The target was a PD-(D/E)XK endonuclease-like domain-containing protein from Lysinibacillus, with the sequence: MVDLIDASNQLHHFVEQTYGEKVNIHKEFPIHIKLNNQKAFGLVDYLIELSNGWIIIDHKTFPGREELWEEHAVSHLPQFQIYAHALEVTSQKPVLEAWTHMPIVGEMMHFGQSDLVISDSIVYSN

The starting design was a 79-residue minibinder with the sequence: SDEELKRRYRALMRESRSLPGRSPEEIDAFAEELVRVARELRRRGLRPVARAYPLHPLDQSASPRARAAWAEFRAILRQ

Predicted structure:
């Protein structure tokens, strides 16, 4: 079991090793979402800004046994897809990948760029 | 078999949670085995089953071999 201070340090270390030291990080980053001619507001928990795109990290605590954690992380994939679309439209840079961070257990779940493609039916629901 | 390899990967993910406090030699061996399994999953066209990456504070005490193995594992996981 990892306490929350250690979890924050572990995430920081992971980000430095994976994306480099002194990367530009935004926390609770506001985004504007347009779905079916309606506007909504979202906050990205942890957003890494790179010259060629974005990395999204979202913090979650999942109940139950570890065998279910991947299923739970995958169930939140539509949120990543919507956020990625919104960022790409407004910034003209793609979201390159996303991670679900589980701070209590000290683990990340990876979603690659192909996982983040939103379907037109989600954006323009009828 | 593919299923045995997937089970080995899941077993390694569970084992990773006990790496703090292990000797440097044990951490090196773990890292090398993880990369070996990840490479083989990739070679077979199989995505690592759990998508999981353990957040271990490996770099503070890691050997050059262990650090290289973990970097390769990240690259394999990220495609």
């Amino acid at each position: 079991m990892v306490d929350l201070i250690d979890a924050s340090n572990q995430l920081h270390h992971f980000v430095e090793q994976t994306y480099g030291e002194k990367v530009n990080i935004h926390k609770e980053f506001p985004i504007h979402i347009k779905l079916n001619n309606q506007k909504a507001f979202g906050l990205v928990d942890y957003l890494i800004e790179l010259s060629n795109g974005w990395i999204i990290i979202d913090h979650k605590t999942f109940p139950g046994r570890e065998e279910l954690w991947e299923e739970h992380a995958v169930s939140h994939l539509p949120q990543f897809q919507i956020y990625a679309h919104a960022l790409e439209v407004t910034s003209q840079k793609p979201v390159l990948e996303a991670w679900t961070h589980m701070p209590i257990v000290g683990e990340m779940m990876h979603f690659g760029q192909s996982d983040l493609v939103i379907s037109d039916s989600i954006v323009y629901s009828n | 078999s593919d299923e045995e390899l997937k089970r080995r990967y899941r077993a390694l993910m569970r084992e990773s949670r006990s790496l703090p406090g292990r000797s440097p030699e044990e951490i090196d061996a773990f890292a090398e085995e993880l990369v070996r399994v990840a490479r083989e999953l990739r070679r077979r066209g199989l995505r690592p089953v759990a998508r999981a990456y353990p957040l271990h504070p490996l770099d503070q005490s890691a050997s050059p071999r262990a650090r290289a193995a973990w970097a390769e594992f990240r690259a394999i996981l990220r495609q």

The site on the target combined a strand around M108, M109 and H110 with the neighbouring W99, a helix carrying Q10, F14 and T18, and acidic residues including E66, E97, E107 and D115. The starting binder laid a short strand and loop along the target strand, flanked by helices rich in arginine. All structures and binding outcomes described here came from computation, and none was measured. In each round, a script made one or more changes to the parent, the best design up to that point, and the variant was compared with it.

The first round made R17N, which the model indicated would weaken the interface. In the parent, R17 on the binder's first helix formed salt bridges with target E66 and E107. Asparagine is shorter and uncharged, so it probably could not replace them, although the variant could not be placed on the target reliably enough to tell. The starting design remained the parent.

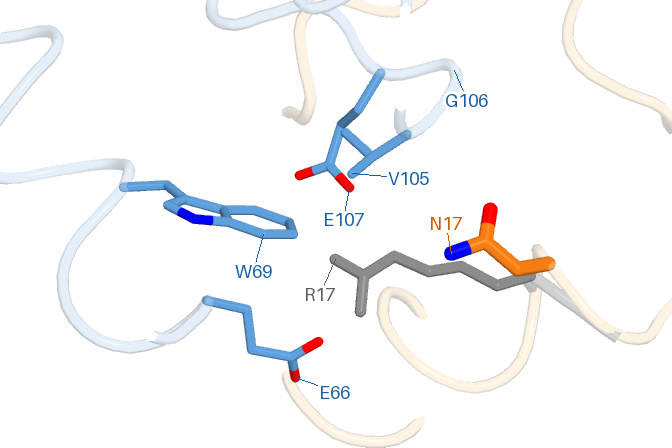
R17N, with the variant overlaid on the earlier pose near target E66 and E107, showing the old side chain in gray, the new one in orange and target residues in blue. The close-ups each come from a single predicted structure, whose polar contacts are dashed; the description keeps to bonds found in a majority of the models.

When R17I/R47K/R78K was applied in round 2, binding was predicted to weaken greatly. The three binder arginines had each paired with target carboxylates: R17 with E66 and E107, R47 with D115, and R78 with E97. Isoleucine removes the charge, while lysine keeps it with less reach and fewer hydrogen-bond donors. No dependable complex emerged, and the loss could not be assigned to any one change.

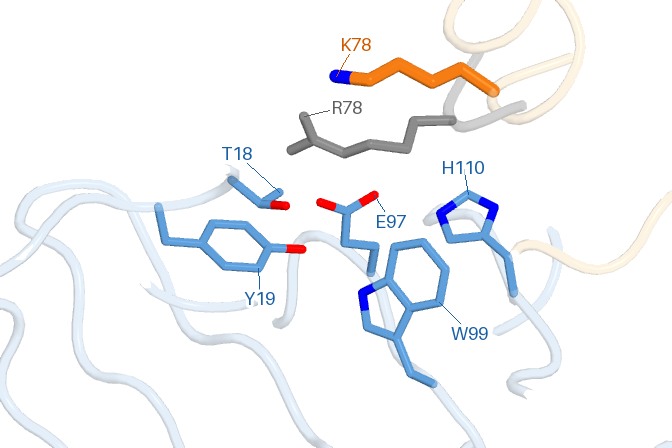
R78K, with target T18, E97, W99 and H110.

Round 3 tested Y53V, and the predicted affinity fell relative to the parent. Y53, on the binder's strand, had rested against target F14 and M108 while hydrogen bonding to M108 through the backbone. Valine suits a strand but offers much less surface than an aromatic ring, which may explain why the variant's position on the target became uncertain.

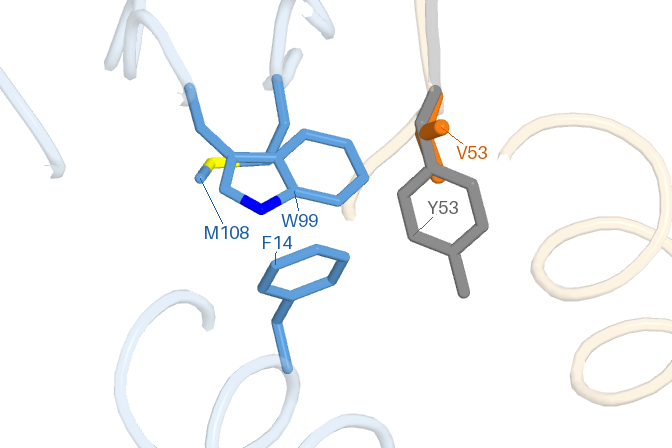
Y53V, with target F14, W99 and M108.

In round 4, the model indicated that R14M/R17L/R74K weakened the interface. The first two changes put hydrophobic side chains where binder R14 and R17 had formed salt bridges with target E66 and E107, and the third shortened a residue that lay against target Q17. Losing positive charge opposite an acidic patch was a plausible cause, but the binding mode was unresolved and the changes were not separated.

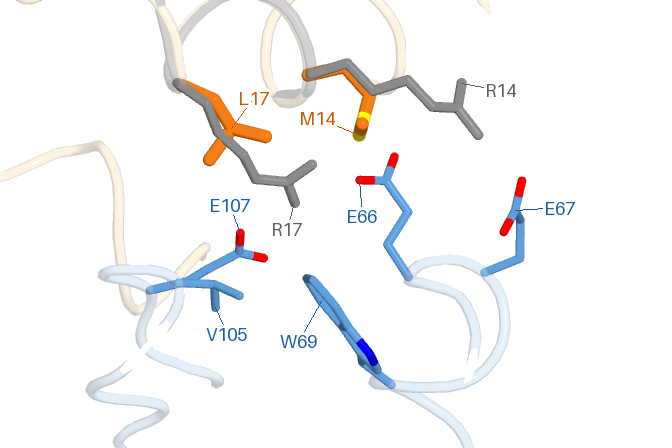
R14M and R17L, with the variant overlaid on the earlier pose near target E66, E67 and E107.

With A52R/H56N/Q60R applied in round 5, binding was predicted to strengthen greatly. A52 on the binder's strand had lain against target E107 and M109. Arginine there packed against E66, W69, E70 and M109 and formed salt bridges with E66, E70 and E107, a natural fit for a long, positive side chain among glutamates. In the binder's loop, N56 gained a hydrogen bond to target Q10 where histidine had made no lasting contact, while R60 made none in place of a glutamine that had grazed target H13. The contacts pointed to R52 as the likeliest contributor, though it was not tested alone. All three changes were carried forward.

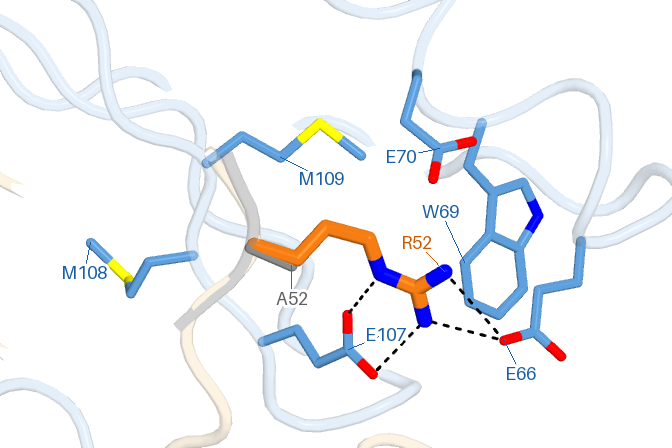
A52R, with target E66, W69, E70, E107 and M109.

Round 6 tried Y53V on this new parent, and the predicted affinity dropped sharply. The tyrosine had still been packing against target F14 and M108, and without it the binder again found no reliable placement. The changes from round 5 evidently could not compensate for losing the ring.

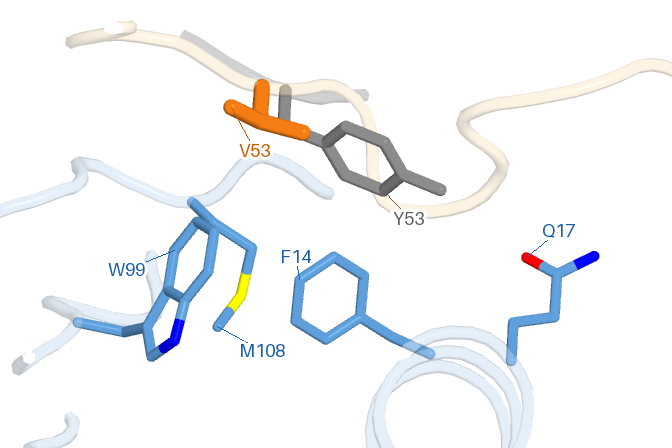
Y53V, with target F14, Q17, W99 and M108.

For round 7, the model indicated that R17K/D59S/R78Y greatly weakened the interface. In the parent, binder R17 paired with target E107, D59 hydrogen bonded to and lay against target H13, and R78 paired with E97 while packing on T18, W99 and H110. Lysine and serine have shorter reach than the residues they replaced, and tyrosine cannot form a salt bridge. Any of these might have mattered, and the predicted complex was too uncertain to distinguish them.

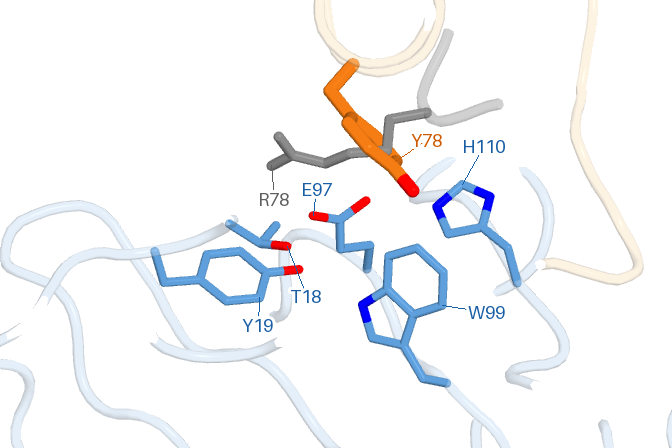
R78Y, with target T18, E97, W99 and H110.

When Y53I/N56H/D59K was introduced in round 8, binding was expected to become much weaker. These changes removed the ring facing target F14 and M108, replaced the asparagine bonded to target Q10, and reversed the charge beside target H13. No credible binding mode was found. The result agreed with the valine substitutions at binder position 53, although the loop changes could also have contributed.

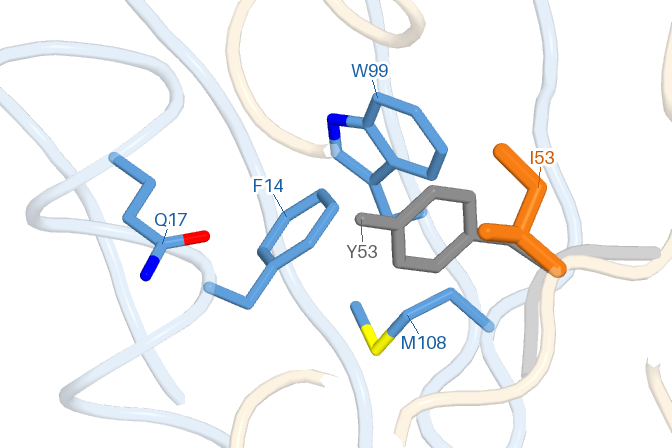
Y53I, with target F14, Q17, W99 and M108.

Round 9 made P48G, which raised the predicted affinity above the parent's. Both proline and glycine at this position in the binder's third helix only brushed target E70, and the differences lay elsewhere. Binder V49 now packed against E70 and Y53 against W99, while N56 lost its hydrogen bond to target Q10 and D59 its packing on target H13. Removing the rigid proline may have let the nearby backbone settle more favorably. P48G was carried forward.

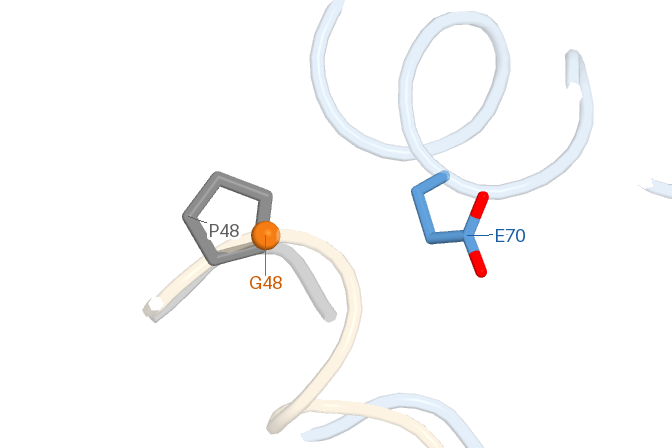
P48G, with target E70.

In round 10, the model indicated that L77F greatly weakened the interface. L77, on the binder's fourth helix, had packed against target W99 and H110 and hydrogen bonded to H110 through its backbone, whereas phenylalanine only grazed H110. Binder Y53 also shifted from target F14 and M108 toward H110, R74 left T18, and L55 picked up H101. The ring was probably too bulky for the space and disturbed the surrounding fit.

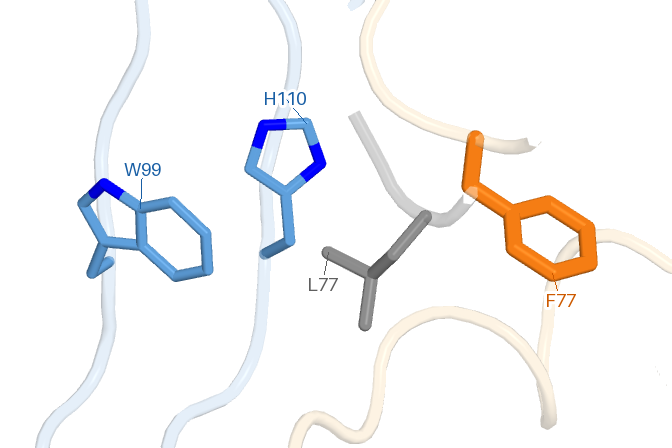
L77F, with target W99 and H110.

With R78V applied in round 11, binding was predicted to weaken greatly. Valine still touched target W99 and H110, but the arginine's packing on T18 and salt bridge with E97 were gone, as was the backbone hydrogen bond from binder L77 to H110. This single change suggested that the position needed length, positive charge or both, beyond simple hydrophobic contact.

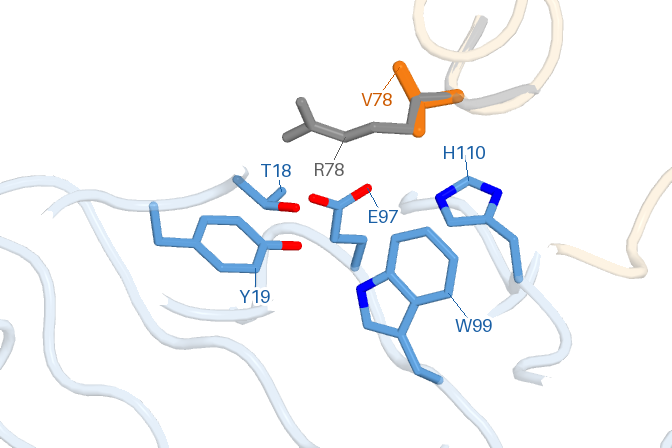
R78V, with target T18, E97, W99 and H110.

Round 12 combined R10Y/Y53F/R74K, and the predicted affinity fell far below the parent's. Binder F53 retained the tyrosine's contacts with target F14, W99 and M108, while K74 only skimmed T18, against which arginine had packed. On the first helix, Y10 offered target E70 a hydrogen bond in place of R10's salt bridge and no longer packed on E67. Binder V49 and R52 also lost hold of E70. Disruption around this glutamate seemed the likeliest explanation, but no change was isolated.

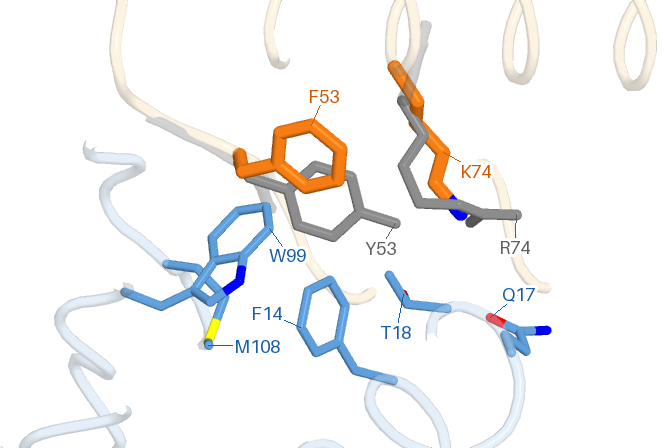
Y53F and R74K, with target F14, T18, W99 and M108.

For round 13, the model indicated that L77V strengthened the interface. Valine kept the leucine's packing against target W99 and H110 and its backbone hydrogen bond to H110, so the contacts did not explain the gain. Taken with L77F, the result suggested a tight space better suited to a compact side chain. L77V was carried forward.

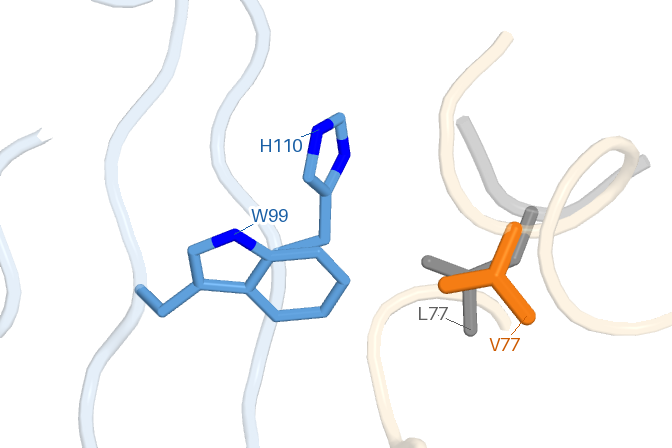
L77V, with target W99 and H110.

When R14F/R47Q/V49F was applied in round 14, binding was expected to weaken greatly. Binder R14 and R47 had formed salt bridges with target E66 and D115, and neither neutral replacement held a lasting contact. F49 only brushed E70, where valine had packed. Binder R17 gained a salt bridge with E66 but lost its hydrogen bond to the backbone of V105, and R52 lost contact with W69. The combination appeared to match the acidic surface poorly, though each change's share was unknown.

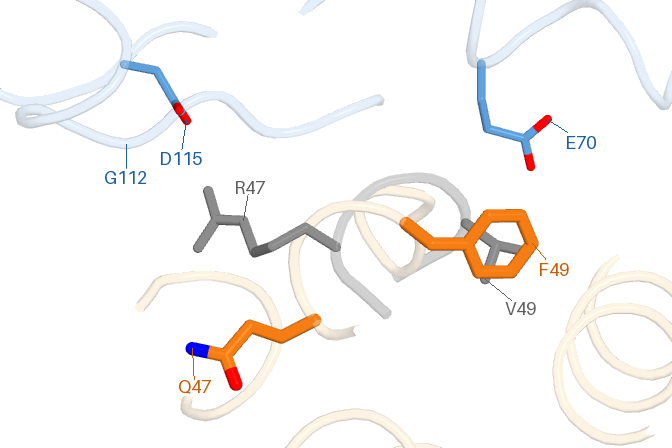
V49F and R47Q, with target E70 and D115.

Round 15 tested L55G, which sharply lowered the predicted affinity. L55, in the loop after the binder's strand, had nestled among target Q10, F14, G106, E107 and M108, with backbone hydrogen bonds to Q10 and G106. Glycine sustained none of this, and more distant contacts of binder R10 and V49 with E70, and of M13 with E107, also disappeared. The leucine side chain probably anchored the loop and so positioned its backbone for bonding.

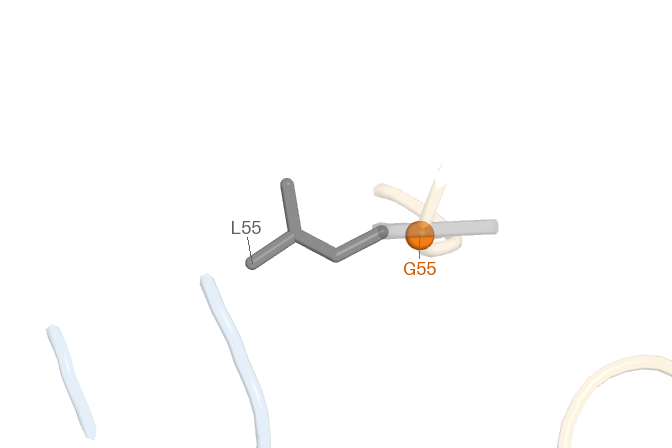
L55G, with the old binder overlaid on the new pose and no target residue near enough to be drawn.

In round 16, the model indicated that G48P/R52A/V77L greatly weakened the interface. These reversions restored the proline and the larger leucine and removed the arginine that bridged target E66, E70 and E107. Only H56N/Q60R now distinguished the variant from the starting design, and it could not be placed with confidence. The two loop changes were thus insufficient on their own, which was consistent with an important role for R52 without proving it.

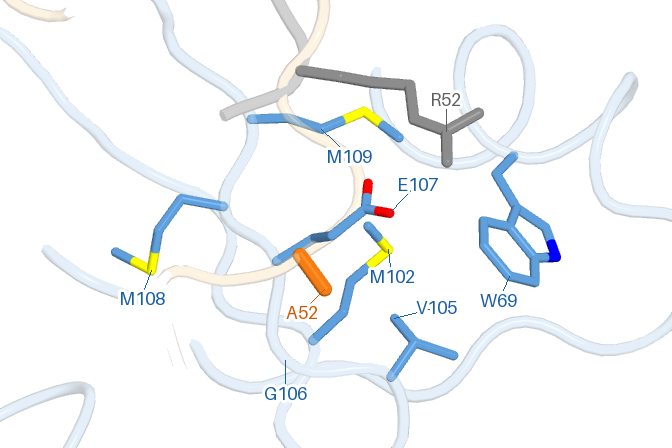
R52A, with the variant overlaid on the earlier pose near target W69, E107 and M109.

With P57E applied in round 17, binding was predicted to remain about the same. The proline in the binder's loop had only grazed target Q10, and glutamate lay against target H13 instead. This position appeared peripheral enough to accept quite different chemistry without benefit or cost, and the parent was retained.

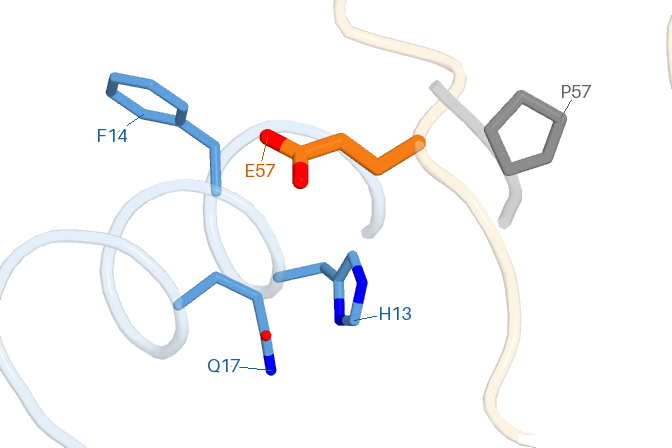
P57E, with the old binder overlaid on the new pose near target H13, F14 and Q17.

Round 18 made R74M, which neither raised nor lowered the predicted affinity appreciably. Arginine on the binder's fourth helix had packed against target Q17 and T18 without forming a salt bridge. Methionine packed against target F14 instead, and binder R78 lost its contact with T18. A long, flexible side chain seemed to suffice here without a charge. The parent was again retained.

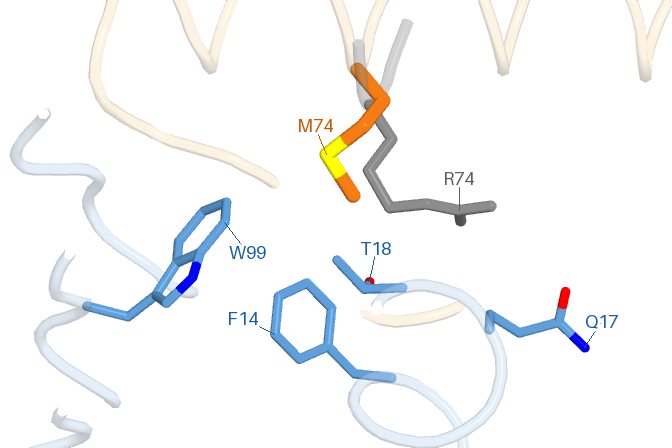
R74M, with target F14, Q17, T18 and W99.

For round 19, the model indicated that N56R/P57S/R78M weakened the interface. Binder M78 preserved the packing on target T18, W99 and H110 but could not form the salt bridge with E97. In the loop, R56 only skimmed target Q10 and G106, S57 brushed H13, and L55 lost its packing on Q10. The missing salt bridge would fit the R78V result, although the loop changes may have shared responsibility.

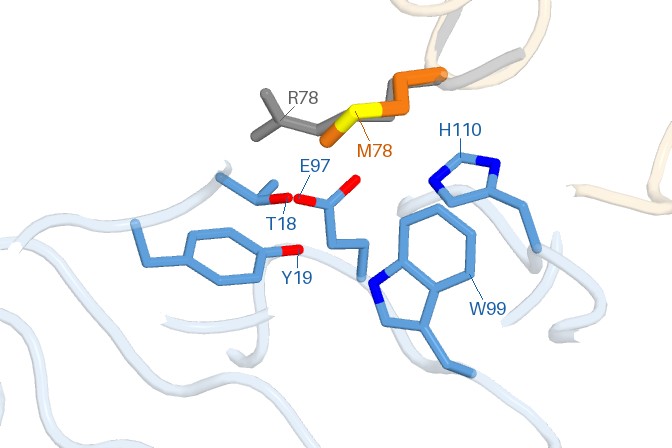
R78M, with target T18, E97, W99 and H110.

The best design was therefore the one from round 13, carrying P48G/A52R/H56N/Q60R/L77V. It was predicted to bind far better than the starting design, with a confidently modelled interface, and its sequence was: SDEELKRRYRALMRESRSLPGRSPEEIDAFAEELVRVARELRRRGLRGVARRYPLNPLDRSASPRARAAWAEFRAIVRQ

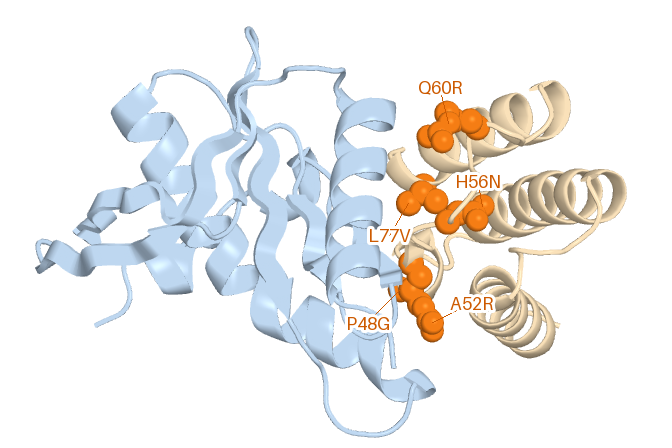
The final complex, with the target in pale blue, the binder in pale orange and the side chains that differ from the start as orange spheres.

For this target, the predictions favored a hydrophobic core held in register by backbone hydrogen bonds to G106, M108 and H110. Binder position 53 called for an aromatic ring against target F14, W99 and M108, and position 55 for a hydrophobic anchor such as leucine. Beside target W99 and H110, position 77 did best with a compact valine, while glycine was preferred to proline at binder position 48.

Around this core, the predictions favored long, positive side chains facing the target's carboxylates: R52 among E66, E70 and E107, R17 at E107, R78 at E97, and R10, R14 and R47 at E70, E66 and D115, respectively. Single changes supported R17 and R78, whereas the case for the others rested on contacts and combined changes. Binder positions 57 and 74 tolerated the single substitutions tried. What the predictions disfavored was removing charge opposite the acidic residues, shrinking the side chains at 53 or 55, and forcing a bulky ring into position 77.